# Side-chain replacements in a minibinder against a Bacteroidota response regulator

The target was a response regulator from Bacteroidota.

Target sequence: MSAPVTCFLIDDDEDDQELFTLALKKVDPTLTCVVADDCGEALEKLRKEETFMPKYIFLDLNMPRMHGKQCLMELKKIARIEHIPIIIYSTSSELKDIQETKALGASDFLTKPPLISTLTNRLAKLLYDRPAA

Starting binder sequence: SRERIRRRLAWYKEKLVKSRTRAAAYRRRRPGSPGADELRDLIREGEYYLERAENFRDDEEEAERFLDEVFRFMIAFIRRMREVRAA

Computed backbone of the complex, before any changes:
Amino acid sequence: MSAPVTCFLIDDDEDDQELFTLALKKVDPTLTCVVADDCGEALEKLRKEETFMPKYIFLDLNMPRMHGKQCLMELKKIARIEHIPIIIYSTSSELKDIQETKALGASDFLTKPPLISTLTNRLAKLLYDRPAA
Amino acid sequence: SRERIRRRLAWYKEKLVKSRTRAAAYRRRRPGSPGADELRDLIREGEYYLERAENFRDDEEEAERFLDEVFRFMIAFIRRMREVRAA
Repeated sequence: MSAPVTCFLIDDDEDDQELFTLALKKVDPTLTCVVADDCGEALEKLRKEETFMPKYIFLDLNMPRMHGKQCLMELKKIARIEHIPIIIYSTSSELKDIQETKALGASDFLTKPPLISTLTNRLAKLLYDRPAA
Repeated sequence: SRERIRRRLAWYKEKLVKSRTRAAAYRRRRPGSPGADELRDLIREGEYYLERAENFRDDEEEAERFLDEVFRFMIAFIRRMREVRAA
């Protein structure tokens, strides 16, 4: 069995963290989710742990202290992870947020859906280009 | 696949233990509250369906169906926990 694929979630909301992890495990129970509660924690981990190479980064926009757009800019400065897709995972559905984060280097924008089944389907499609089982 | 079922069983078993601990902590802070009873009941439902999934682990279709019920009750637990903390 190859090493598990790791998703890195940067989100300060404990409940959103748990919902995301449950959805991810429903899509594929071999996936691992590592969580950072804020951008500072996330940046420290990525800068200090050179062997930490998540396949995907999911970034919430509405976090205290450092807004997610600023966090996105800081993440894009880290050369080691330059090729890792950063997907915005936010309650926002505003076109300006989608357009601005894409311009800042986000690979995709996933609005936090009200239905968990929608989340599982979107994650399955994003990660494997298929609907959830 | 049987490997998928095995991984889901192990994951939910560990997750339900942690969730029971969280529900117990809430009950200690808010004894007698309706929220504490509701959280405990949701965990009990999840545990019931996990046991059903384990009993049917050689029937992939039924095991996955029961594991989907565990998933559903875990989601309900997280949402209820959010509600009782906000109140």

All structures and binding outcomes described here were predicted from modelled interfaces, and none was measured.

## R4E, R22T, I75Q and R85K

Under these four replacements, interaction with the target was predicted to be strongly disfavoured. The variant could not be placed reliably, so the starting binder remained the working design. In its first helix, Arg4 had hydrogen-bonded to the backbone of target Lys26 and Val27, and Arg22 had paired with target Glu14. In its third, Ile75 had rested on target Leu19, Leu22 and Ile116, while Arg85 grazed target Asp15. Lost polar partners and an amide on a hydrophobic patch may both have contributed.

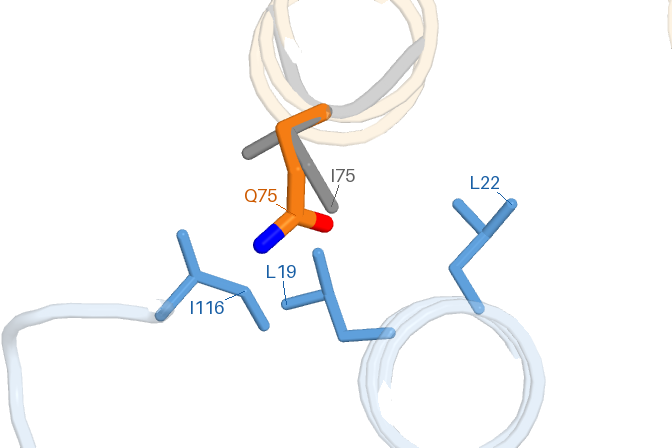
I75Q overlaid on the earlier design's pose, with the old side chain gray, the new one orange and target Leu19, Leu22 and Ile116 blue. In every panel, a dashed line is a polar contact in that particular model; some don't hold up in repeat predictions, and the text doesn't count them.

## R4D, D68P and R82L

Following these replacements, the binder was predicted to bind far more weakly, and no dependable complex emerged. Binder Arg82 had formed salt bridges with target Asp13, Asp15 and Asp16, which leucine cannot do. Proline removed the pairing of binder Asp68 with target Lys26 and may have distorted the third helix, while Arg4 was again exchanged for an acid.

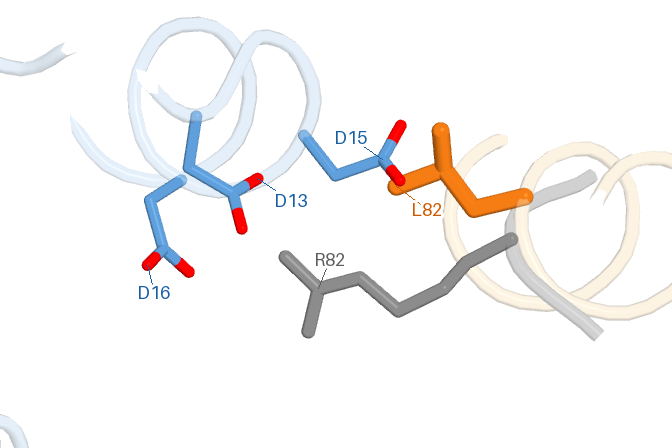
R82L overlaid on the earlier design's pose, beside target Asp13, Asp15 and Asp16.

## W11F

Following W11F, the modelled complex was about equally stable, and the replacement was not adopted. In the binder's first helix, Trp11 had lain against target Thr21 and Lys25; phenylalanine kept both and also reached target Leu22. A single aromatic ring apparently sufficed to cover this surface.

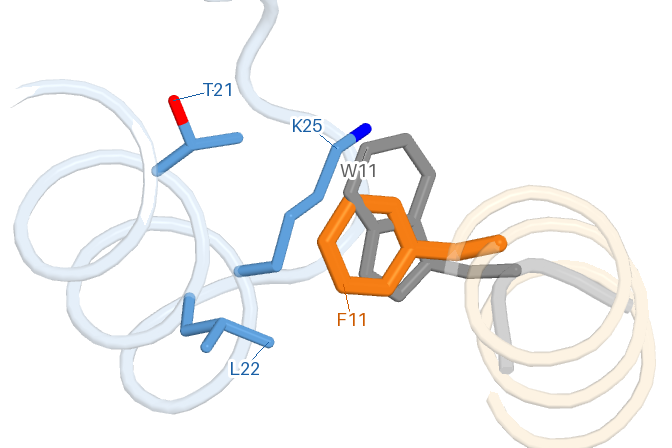
W11F with target Thr21, Leu22 and Lys25.

## S19L, R79Q and R82K

Under these replacements, interaction was predicted to be favoured, and the variant became the working design. Binder Lys82 stayed against target Asp15 and paired with Asp16, a narrower set of salt bridges than arginine had made. Binder Gln79 gave up arginine's hydrogen bond to the backbone of target Pro114, and position 19 had no persistent contact before or after. Elsewhere, binder Lys15 packed against target Glu18, and binder Arg22 gained contacts with target Glu14 and Asp15. Closer seating of the first helix may thus have outweighed the losses.

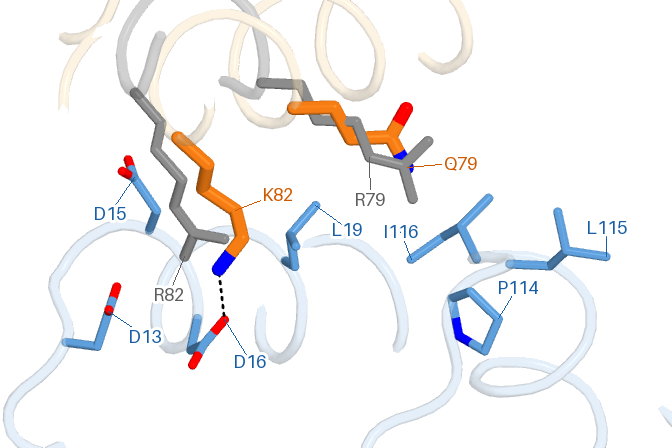
R82K and R79Q near target Asp13, Asp15, Asp16 and Pro114.

## Y12F, K18Y, I75L and M81F

Following these replacements, the binder was expected to bind much more weakly, and its position on the target became uncertain. Tyrosine could not reproduce the salt bridge from binder Lys18 to target Glu18, and leucine changed the branching of the side chain facing target Leu19, Leu22 and Ile116. Binder Tyr12 and Met81 had been only marginal contacts. The variant was discarded without revealing which change mattered most.

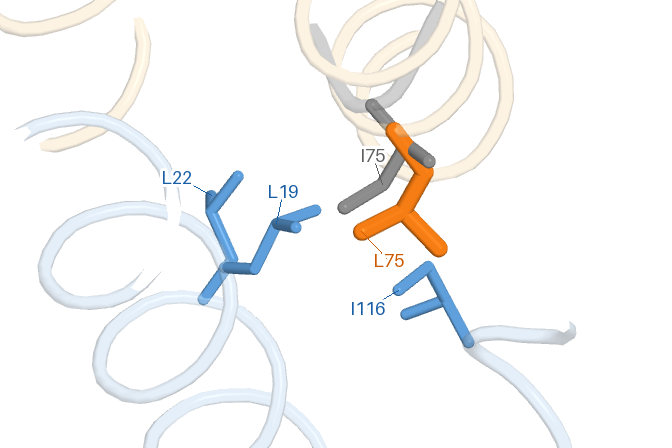
I75L with target Leu19, Leu22 and Ile116.

## K18R, F71I, I75M and Q79L

Following these replacements, the predicted complex was less stable, and the variant was set aside. Binder Phe71, in the third helix, had spanned target Leu22, Lys26 and Ile116; isoleucine lost Ile116 and touched Lys25 instead. Binder Met75 additionally reached target Ala23, Leu79 met target Leu19 and Ile116, and Arg18 paired with target Glu14 in place of Glu18. However, binder Arg4 and Arg7 lost hold of target Pro29, suggesting that the added hydrophobic contact came with a shift that loosened the first helix.

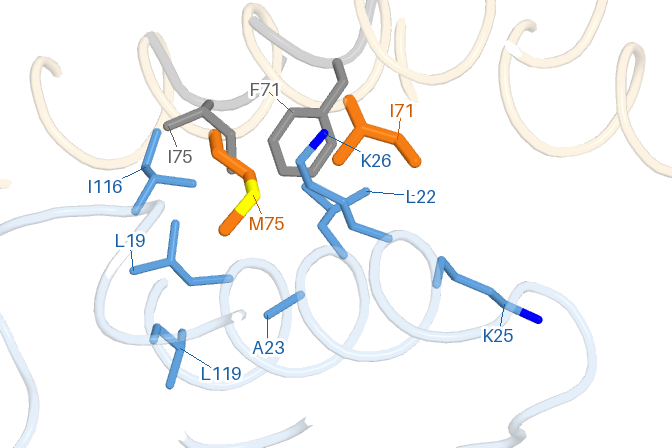
I75M and F71I among target Leu19, Leu22, Ala23, Lys25, Lys26 and Ile116.

## F71Y, I78M, K82R and R85I

Under these replacements, interaction was predicted to be heavily disfavoured, with no trustworthy pose, and the working design stood. Tyrosine added a hydroxyl to a ring that had fitted against target Leu22 and Ile116. Flexible methionine replaced binder Ile78, which had lain across target Asp15, Glu18, Leu19 and Leu22. Arginine preserved the charge at 82, but isoleucine could not sustain the salt bridges from binder Arg85 to target Asp13 and Asp15. Disturbed packing and lost charge were both plausible causes.

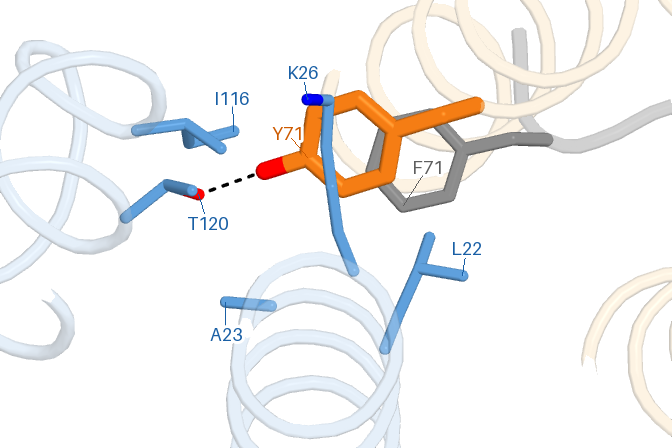
F71Y with target Leu22, Ala23, Lys26, Ile116 and Thr120.

## I75V

Following I75V, the binder was predicted to bind more strongly, and valine was carried forward. Isoleucine had touched target Leu19, Leu22 and Ile116, whereas valine, shorter by a carbon, touched only Ile116. Binder Arg8 gained packing against target Lys26 and Arg85 a salt bridge to target Glu14, although binder Arg22 lost its contacts with Glu14. The smaller side chain may have let the helices settle more comfortably, since its own contacts did not account for the gain.

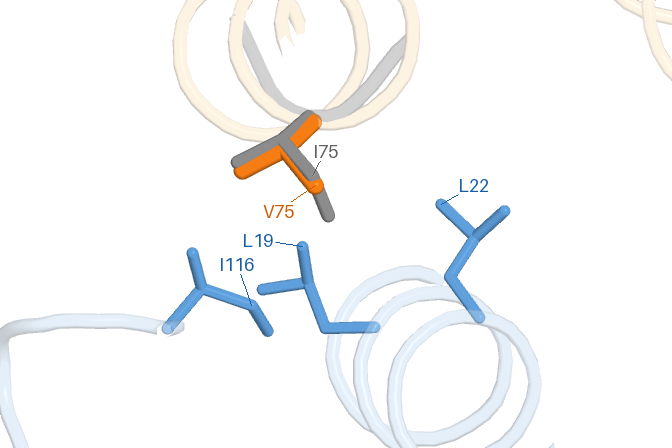
I75V with target Leu19, Leu22 and Ile116.

## R7F, W11D, M81P and R85N

Following these replacements, the computed complex was far less stable, and none was retained. Binder Phe7 covered target Pro29 and Thr30 as arginine had. Asp11 formed a salt bridge with target Lys25 but abandoned tryptophan's packing on Thr21 and Leu22. Binder Asn85 lost the salt bridges to target Glu14 and Asp15, and Pro81, a likely helix breaker, made no lasting contact. The new ion pairs in this variant seemed poor compensation for the aromatic cover and charge removed.

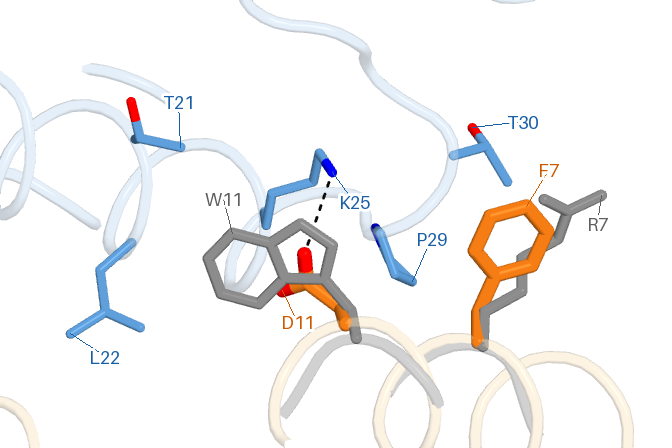
W11D and R7F with target Thr21, Leu22, Lys25, Pro29 and Thr30.

## W11F, K15D, F56H and R85K

Under these replacements, predicted interaction was favoured, and all four entered the working design. Binder Phe11 preserved the packing on target Thr21, Leu22 and Lys25, and Lys85 kept the salt bridges to target Glu14 and Asp15. Position 56, in the binder's second helix, lay outside the interface. K15D turned a salt bridge with target Glu18 into a close approach of like charges, ordinarily a penalty. Binder Arg22 regained target Glu14, but the contacts explained the improvement only poorly.

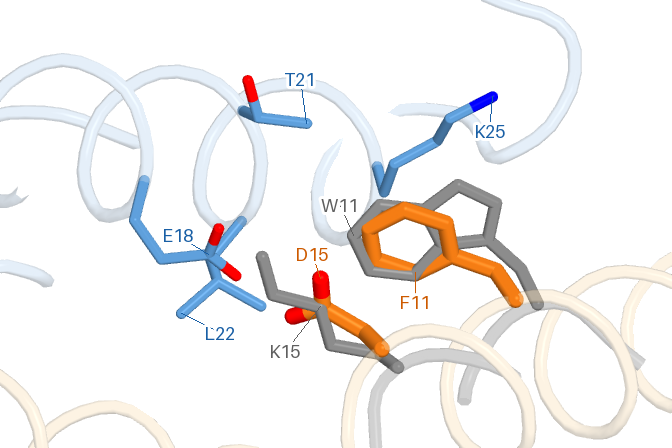
W11F and K15D with target Glu18, Thr21, Leu22 and Lys25.

## D15A, L19Y, V75Y and K85R

Following these replacements, the binder was expected to bind more weakly, so the working design was kept. Alanine removed the like-charge approach to target Glu18, binder Tyr19 added a hydrogen bond to that residue, and Arg85 retained lysine's partners. Binder Tyr75 reached target Leu19 and hydrogen-bonded to the backbone of Pro114 and Ile116. These apparently attractive contacts did not explain the decline, although a bulky ring may have undone the fit that valine allowed.

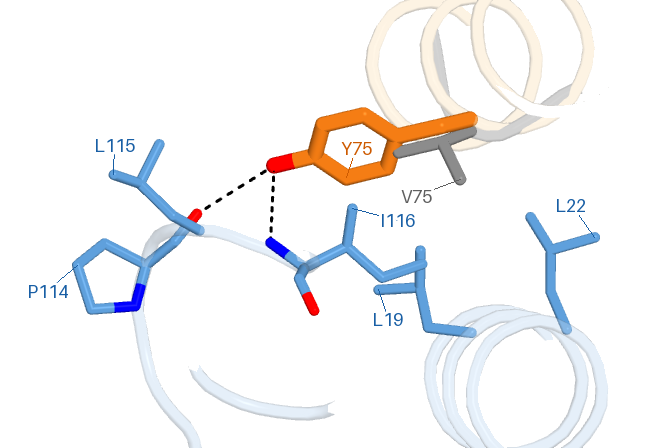
V75Y with target Leu19, Leu22, Pro114, Leu115 and Ile116.

## F71V

Following F71V, the modelled complex was much less stable, and phenylalanine was retained. Its ring had bridged target Leu22, Lys26 and Ile116, whereas valine made no sustained contact with the target. Binder Arg8 also slipped from target Lys26, and Phe11 from target Leu22. New contacts from binder Tyr12 and Asp68 did not make up the difference. This single replacement pointed to Phe71 as an anchor that also supported neighbouring packing.

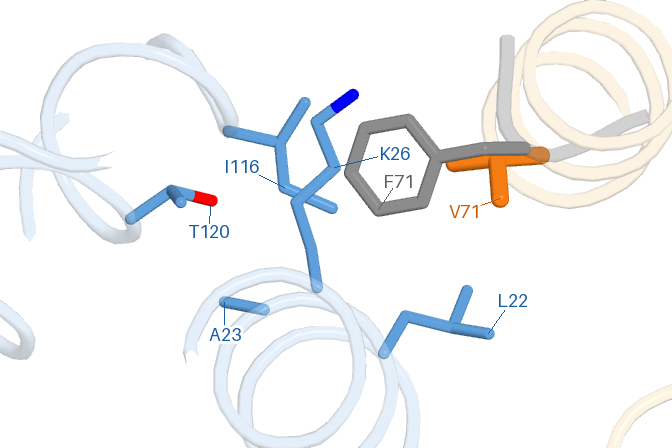
F71V with target Leu22, Ala23, Lys26, Ile116 and Thr120.

## R7K, Y12F, K82H and K85R

Under these replacements, interaction was predicted to be disfavoured, and the variant was dropped. Binder Lys7 still lay on target Pro29 and Thr30, and Phe12 remained peripheral. Histidine at 82, shorter than lysine and mostly uncharged, lost the salt bridge to target Asp16 and only brushed Asp15. Binder Arg85 kept target Asp15 but lost Glu14. Weaker pairing with this acidic stretch was a likely contributor.

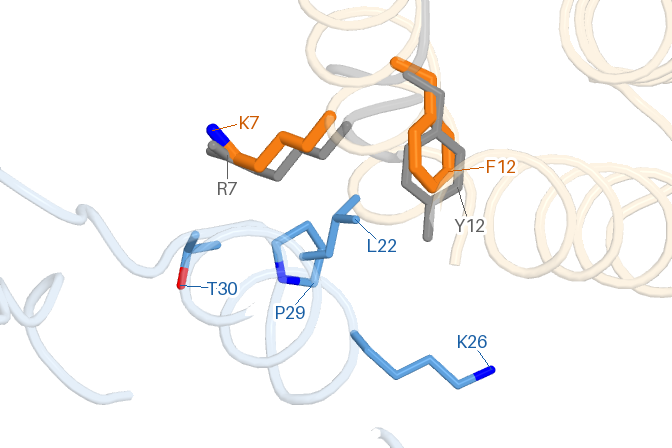
R7K and Y12F with target Leu22, Lys26, Pro29 and Thr30.

## V75D

Following V75D, the binder was predicted to bind more weakly, and valine stayed. Aspartate still touched target Ile116, but binder Lys85 lost its salt bridge to target Glu14. Because the two side chains are similar in size, the cost probably came from placing a carboxylate against a hydrophobic surface, where it would shed water without gaining a partner.

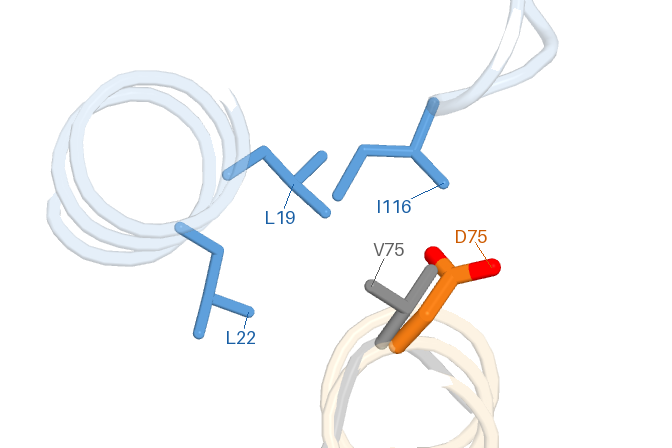
V75D with target Leu19, Leu22 and Ile116.

## F11W, D15K, V75I and K85R

Following these four reversions to starting residues, the predicted complex was far less stable, and they were not kept. Binder Lys15 recovered its salt bridge with target Glu18, and Ile75 regained target Leu22. However, Trp11 lacked phenylalanine's contact with target Thr21, Arg85 only skimmed target Glu14 and Asp15, and binder Arg4 and Arg7 came away from target Pro29. The larger side chains together may have unseated both ends of the interface.

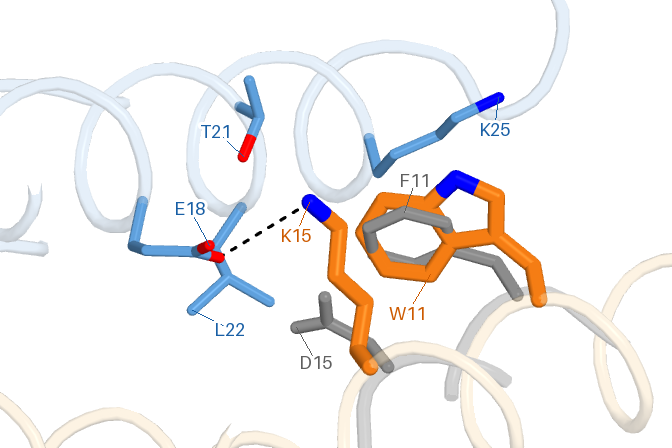
F11W and D15K with target Glu18, Thr21, Leu22 and Lys25.

## I78V

Under I78V, interaction was predicted to be essentially unaffected, and the working design kept isoleucine. Valine lay against the same target residues, Asp15, Glu18 and Leu19, suggesting that isoleucine's extra carbon contributed little here.

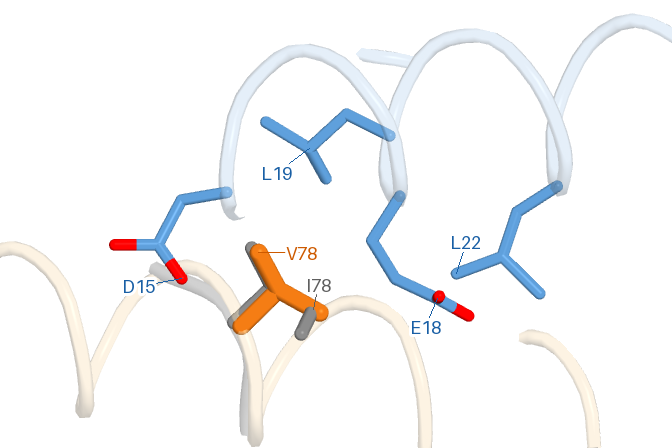
I78V with target Asp15, Glu18, Leu19 and Leu22.

## The final design and the target's preferences

The best design overall carried W11F, K15D, S19L, F56H, I75V, R79Q, R82K and R85K. Its interface was modelled with confidence, and its predicted binding was far better than that of the starting binder.

Final binder sequence: SRERIRRRLAFYKEDLVKLRTRAAAYRRRRPGSPGADELRDLIREGEYYLERAENHRDDEEEAERFLDEVFRFMVAFIQRMKEVKAA

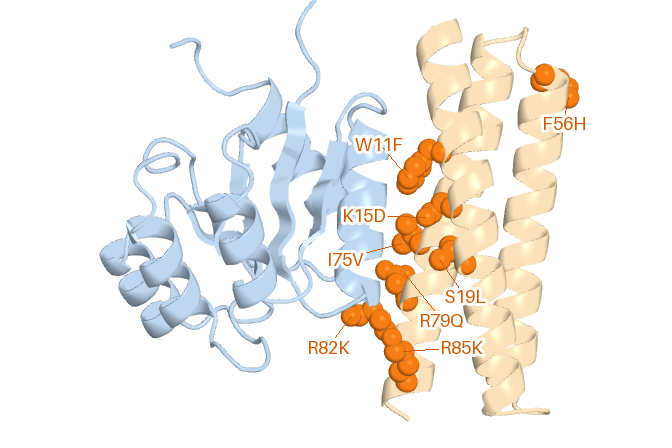
The whole final complex, with the target pale blue, the binder pale orange and the side chains differing from the start as orange spheres.

The predictions favoured a hydrophobic centre laid over target Leu22 and Ile116. The clearest preferences were phenylalanine at binder position 71 and small, nonpolar valine at 75, with Met74 alongside against target Leu22. Position 11 accepted either phenylalanine or tryptophan when tested alone, and position 78 either isoleucine or valine.

At one end of this centre, the favoured designs presented positive side chains at binder positions 22, 82 and 85 to target Glu14, Asp15 and Asp16. At the other, binder Arg4, Arg7 and Arg8 held the region from target Lys26 to Thr30. These preferences were less certain, since they rested on the modelled contacts and on combined replacements.

The predictions argued against shrinking Phe71 to valine and against an acid at 75. More tentatively, they disfavoured bulk at 75, an acid at 4 or 11, proline in the third helix and loss of positive charge at 82 or 85. Additional contacts were an unreliable guide, and the target appeared to reward side chains that let both binding helices sit against it together.